The starting design is an antibody Fv that sits across a mostly helical patch of its target, a protein-tyrosine-phosphatase from Edaphobacter modestus.

Target: MLFVCEHGNVKSLMAASYFNQLAQELRLPFRAVSRGIAPDSTTVPPAIIQGLRADGFDVSSFHPSAVTSSDVSASQRVITIGTVLPVDAQLASAQPKIEQWNDVPPASVGYGATRDSLKRHIKELVEQLDKR

Starting design: VH: DVQLQESGPSLVKPSQTLSLTCSVTGDSVSNIGASWIRKFPGNRLEYMGYVSRTEATRYNPSLKSRISITRDTSKNQYYLDLNSVTTEDTATYYCANLFLSYWGQGTLVTVSA VL: DIVLTQSPATLSVTPGNSVSLSCRASQSVGVELHWYQQKSHESPRLLIKYASILVSGIPSRFRGRGRGTRFRLSINSVETEDFGMYFCQQSEELLTTFGGGTKLEIK

Backbone model:
């Protein structure tokens, strides 16, 4: 599973964290990674570290990476969060279409609203994987 | 579409094991998980537990020593076993998908001497 | 355990009037709260998911709102087919819990 947002250290990192927790709890054979279109920092913002720590995640050592065509081609599913993949990365997808989550509030508006939106999307995604 | 249907005895004696089957059509149990829920007389719902597509289980703590949820991929079925039943286990039992978006029809089980 | 408290236990209403049902959680569930209808001799039916998202095929007279610990289900202009039991359910924890229910009955 590949989650991609603009910078790779906020929404996509939160999504990957919640996905991996749920997959581990249910012992599902899926794992997620976070990437950015254009990372603008080498670290996670402190507010995101603190918010995810309250949910039991330690992301203090995470360093965002730009998405590559290899990331896309190696992933069973690719989800973009408030962004669009470059054309060459879109062509590398094994899926005929890439899922887009364009309704997730920015964390600058409120961490809680972003968290709630992403957790809903993650639950729906895992339910889709269960139905096939 | 996926469909779920419960089956099993309608009457069980106290101290026996209640055993129910959930038959699945429209998908394989190897690809989906399931939940068991019961409704008591008086309309209270209780979540009993789940089994995931990889056989991870979690049970309601109030039932954990008495409950087992399993599956058989060759028969495409889920199972509920509840040991040492009492009259307080009289309920309508439902199977549902893991996230409770669709449910079976339910089966009434009466525990009576 | 997250305890869900529904109120009132019973609502008597004349068809055509509007009603509002309450569900309160003992701790925050974010938007992980769902509403079910159960009519006599039927399985529970999901009406509203994630506090406010109307399930496909459910009439638009149903509306959910809330977040955190306080949630409401509204039925605008109750119809005779709406009478029955209503349950809230939280999915913040995988071992989910249900509210005690509200019975909607004809006045």

All structures and outcomes here are model predictions, untested by experiment. Numbering runs sequentially along each chain, and binder residues are marked VH or VL.

CDR-H2 and VL L94 gather around target L26, where one helix ends. Along another target helix, VL meets the charged stretch from R115 to K123, while VH covers V126 to D130.

What happens with R to E at VH position 58, where the CDR-H2 arginine forms a salt bridge with target E25? The calculation strongly disfavors this candidate and finds no reliable pose for it. The mutation probably turns an attraction into repulsion between two carboxylates.

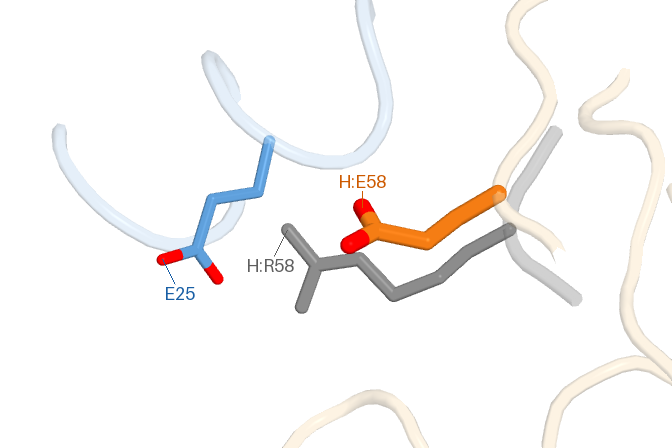
R to E at VH position 58 beside target E25, with the old side chain gray, the new one orange and the target blue. Each close-up shows one of several predicted models, with close polar atoms joined by dashes; a bond that most other predictions lack is treated as absent in the text.

VH F99, in CDR-H3, rests against target V126 and E127. What does F to Y do here? It is predicted to bind far worse, and its placement is uncertain. Tyrosine adds only a hydroxyl, but that group may lack room or a hydrogen-bond partner.

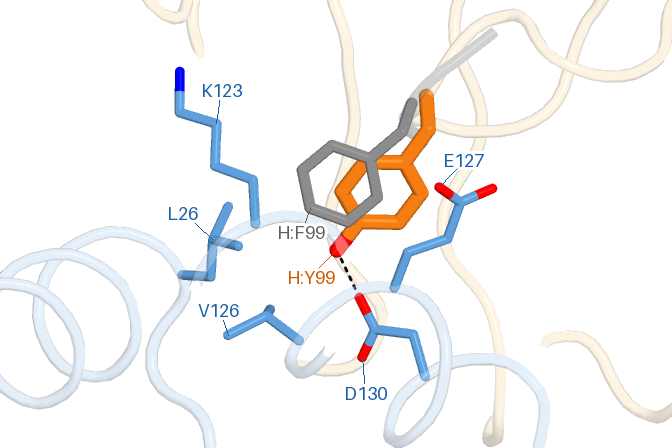
F to Y at VH position 99, with target L26, K123, V126, E127 and D130.

How does A to R at VH position 56 fare, given that this CDR-H2 alanine lies against target L26 and R27? The mutation is expected to reduce affinity sharply. No convincing pose emerges, perhaps because a long, charged side chain cannot fit where a methyl group sits.

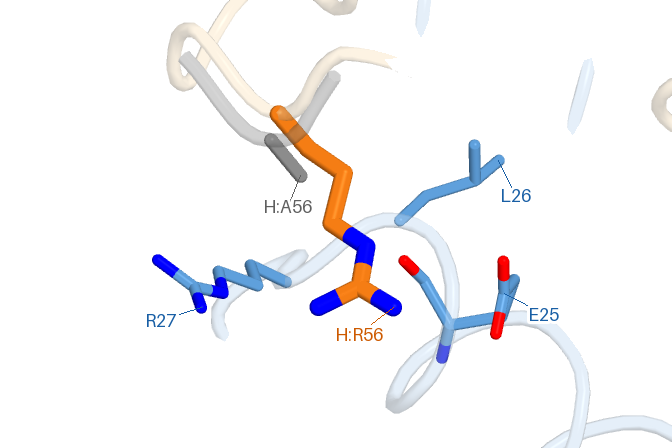
A to R at VH position 56, with target E25, L26 and R27.

In CDR-L1, VL E32 forms a salt bridge with target K123. What follows from E to Q at this position? This candidate is predicted to bind better and becomes the current lead. Glutamine hydrogen-bonds to target K123, and VL Y50 gains contact with the same lysine, although VH R53 loses touch with target F30. A neutral amide may be cheaper to bury than a carboxylate while still giving the lysine a partner.

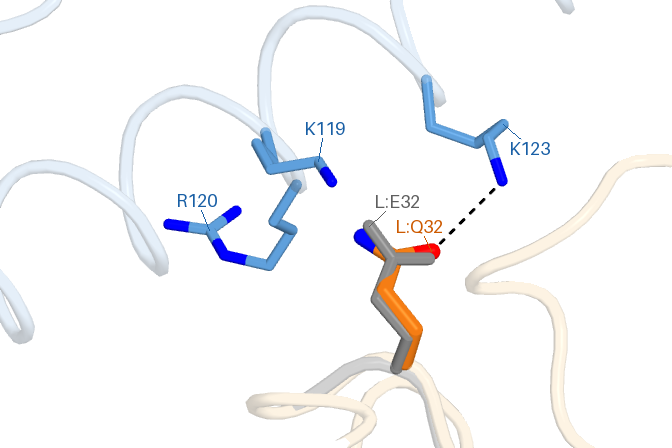
E to Q at VL position 32, with target K119, R120 and K123.

With VL Q32 in place, what about S to R at VH position 101, whose serine hydrogen-bonds to target E127 from CDR-H3? The calculation favors the mutation, so it joins the current lead. Arginine both lies along target E127 and forms a salt bridge with it, which likely explains the gain. Nearby, VH I32 and F99 pick up packing against target D130, while VH F99 gives up a contact with target K123.

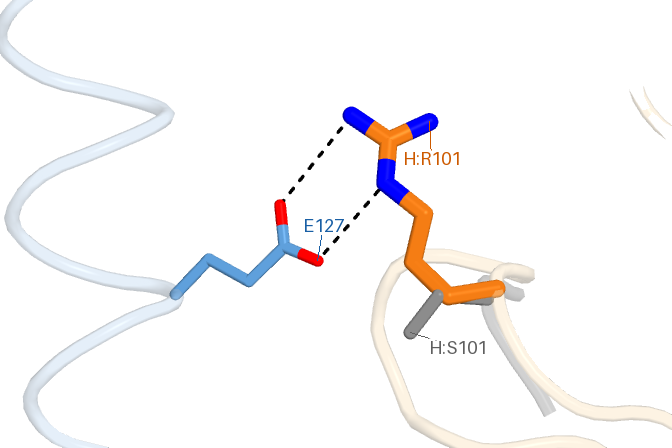
S to R at VH position 101, with target E127.

VL V31, in CDR-L1, touches target D116. How much does V to I at this position matter? It is predicted to destabilize the complex severely. There is no dependable pose to explain why, though even one extra carbon could crowd a close fit.

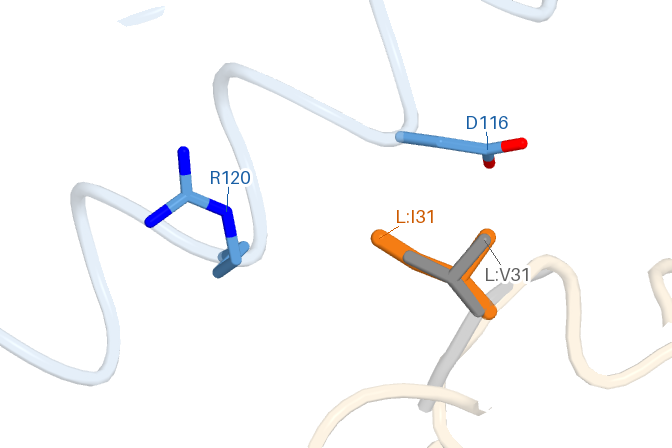
V to I at VL position 31, overlaid on the current lead's pose, with target D116 and R120.

What comes of Y to D at VL position 50, where the CDR-L2 ring lies across target R120, K123 and E124? Predicted binding is much worse. Aspartate still touches target R120, but it brings a negative charge close to E124. VH F99 and VL S91 gain contacts with target K123, while hydrogen bonds disappear from VH G33 to target D130 and from VH R53 to target L129. Repulsion and the loss of a broad packing surface are plausible causes.

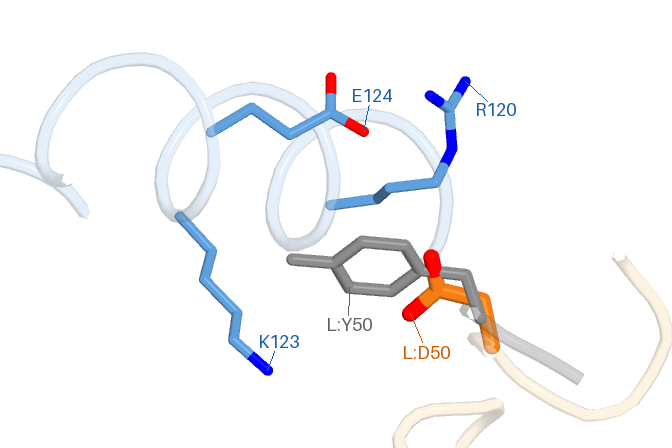
Y to D at VL position 50, with target R120, K123 and E124.

From CDR-H3, VH L98 leans on target L26. What if L to A shortens it? The candidate is heavily disfavored by the calculation and cannot be placed with confidence. Alanine presumably removes hydrophobic packing against the target leucine, or support for the loop itself.

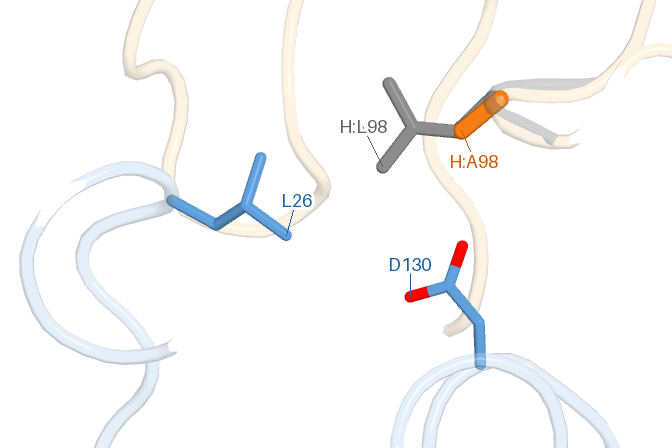
L to A at VH position 98, overlaid on the current lead's pose, with target L26 and D130.

And L to Y at VL position 94, where the CDR-L3 leucine nestles among target L22, E25 and L26? A large loss of affinity is expected, and the model settles on no clear pose. This spot may suit a compact aliphatic group better than a longer, rigid ring with a polar tip.

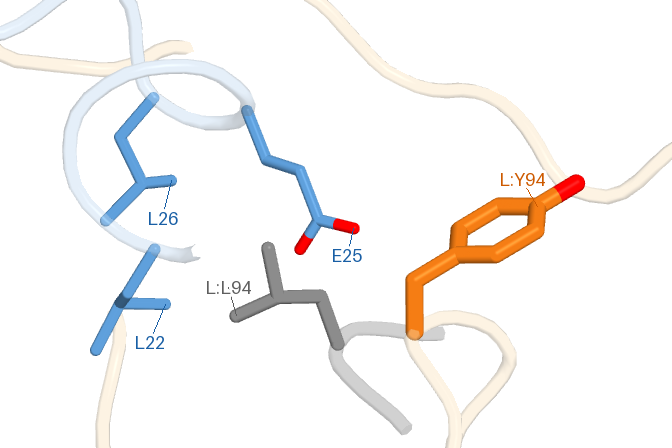
L to Y at VL position 94, overlaid on the current lead's pose, with target L22, E25 and L26.

VH T54, in CDR-H2, hydrogen-bonds to the backbone of target L26 and R27 and also rests against R27. What does T to G do there? It is predicted to stabilize the complex and is carried forward in the current lead. Glycine only grazes those two residues, so the contacts do not explain the gain. Its backbone freedom might let the loop turn with less strain.

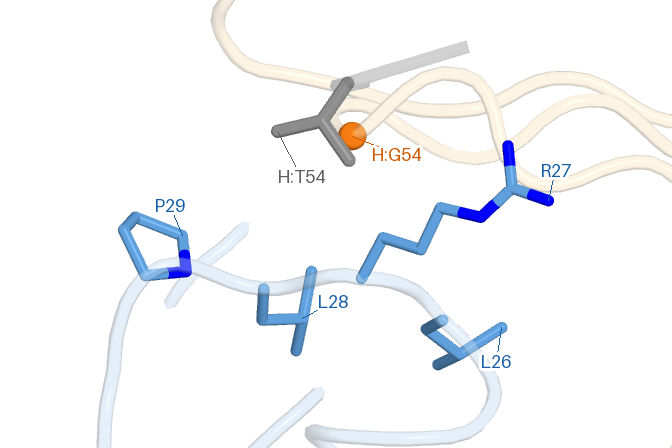
T to G at VH position 54, with target L26, R27, L28 and P29.

Back at VH position 56, where alanine contacts target L26 and R27, how does A to E compare? The calculation strongly disfavors it and yields no trustworthy pose, despite the positive charge of target R27 nearby. Since both arginine and glutamate fare badly, bulk or the burial of any charge seems a likelier problem than the sign of the charge.

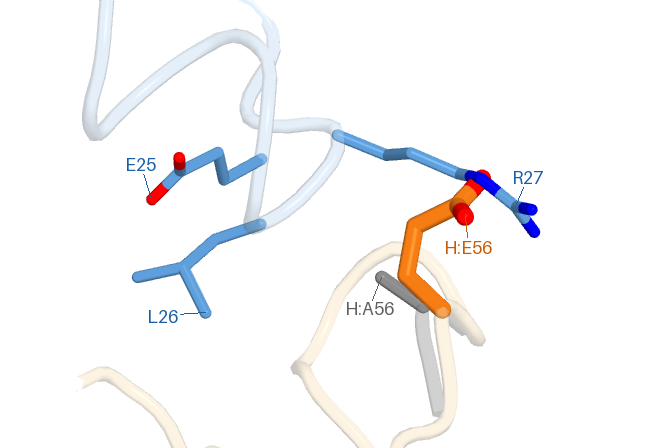
A to E at VH position 56, overlaid on the current lead's pose, with target E25, L26 and R27.

VH D27, in CDR-H1, only brushes target D130 and R132. What is the effect of D to T? Predicted binding is about the same, and the current lead stands. Threonine lightly touches target R132, and the backbone hydrogen bond from VH G33 to target D130 is lost. The position may be too peripheral to matter much.

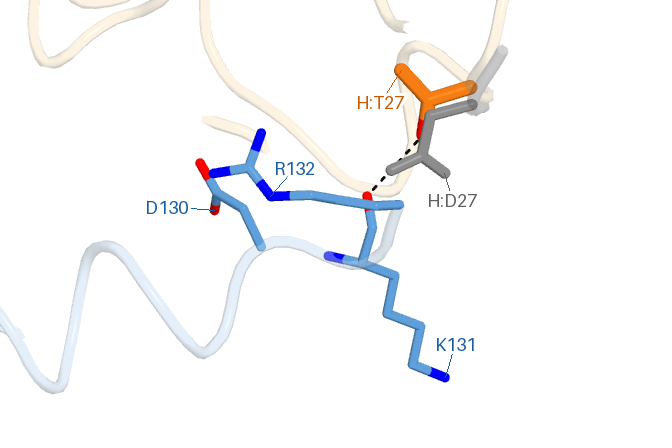
D to T at VH position 27, with target D130, K131 and R132.

What about Y to W at VH position 102, a CDR-H3 site with no lasting target contact? Affinity is expected to stay roughly level, so the mutation is not kept. Tryptophan reaches target K131 while VH I32 loses its packing against target D130, and the two changes may offset each other.

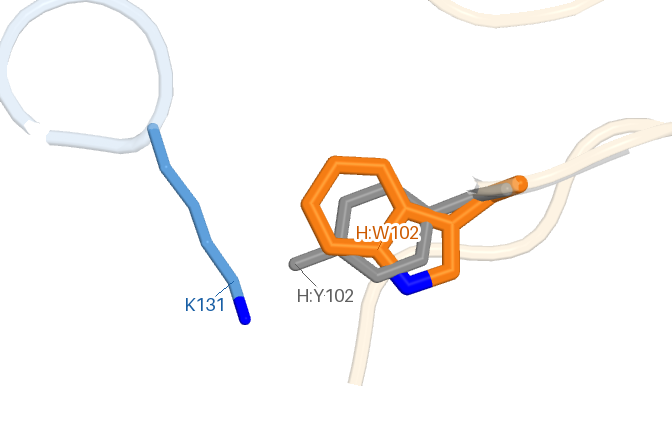
Y to W at VH position 102, with target K131.

How does Y to Q fare at VH position 102, replacing that same unengaged tyrosine? The calculation is essentially indifferent, and tyrosine stays. Glutamine finds no steady partner either, suggesting that this position contributes little.

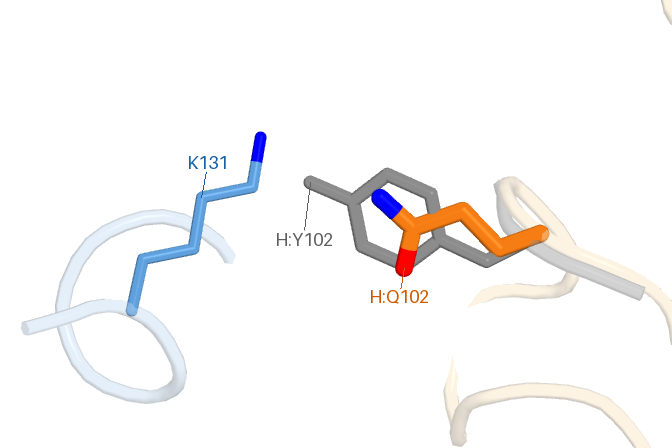
Y to Q at VH position 102, with target K131.

VH S52, in CDR-H2, touches target L26 and hydrogen-bonds to its backbone. What does S to M bring? This candidate is predicted to bind worse and is set aside. Methionine packs against target E25 and L26, while VH I32 gains contact with target L28, and VH R53 with target L26 and R27. However, VH Y50 leaves target L26, and the serine's hydrogen bond disappears, as do those from VH G33 to target D130 and VH R53 to target L129. The larger side chain probably shifts the loops, with new packing failing to repay the lost bonds.

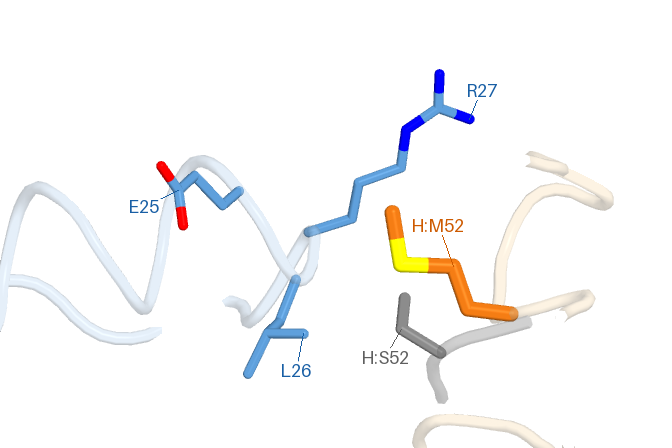
S to M at VH position 52, with target E25, L26 and R27.

The best design overall combines E to Q at VL position 32, S to R at VH position 101 and T to G at VH position 54. It is predicted to bind far better than the start, with a confidently modelled interface.

Final design: VH: DVQLQESGPSLVKPSQTLSLTCSVTGDSVSNIGASWIRKFPGNRLEYMGYVSRGEATRYNPSLKSRISITRDTSKNQYYLDLNSVTTEDTATYYCANLFLRYWGQGTLVTVSA VL: DIVLTQSPATLSVTPGNSVSLSCRASQSVGVQLHWYQQKSHESPRLLIKYASILVSGIPSRFRGRGRGTRFRLSINSVETEDFGMYFCQQSEELLTTFGGGTKLEIK

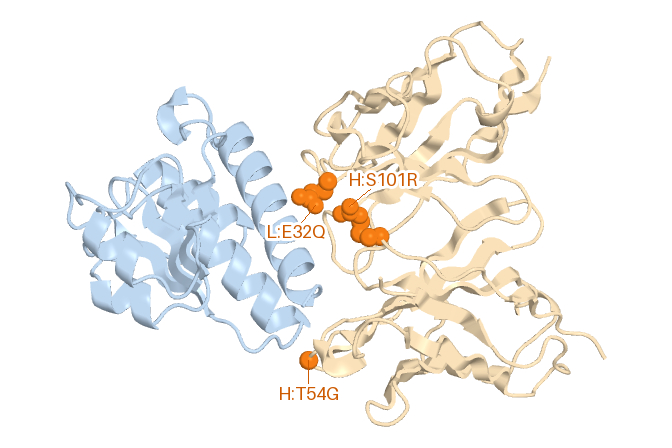
The whole final complex, with the target pale blue, the binder pale orange and the mutated side chains as orange spheres.

For this target, the predictions favor a close fit around L26, with leucines at VL 94 and VH 98 and small CDR-H2 residues: serine at VH 52, glycine at VH 54 and alanine at VH 56. Along the other helix, they favor phenylalanine at VH 99 against target V126, tyrosine at VL 50 across target R120, K123 and E124, and valine at VL 31 beside target D116.

The preferred charge depends on the site: arginine at VH 101 suits target E127, whereas neutral glutamine at VL 32 suits target K123. Modelled salt bridges also link VL E92 to target R115 and K119, VL R67 to target D116, and VL K49 to target E124, though no candidate tests them. The predictions argue against acidic residues at VH 58 or VL 50, near target E25 and E124, against trimming VH L98, and against extra bulk at VH 52, 56 and 99 or VL 31 and 94.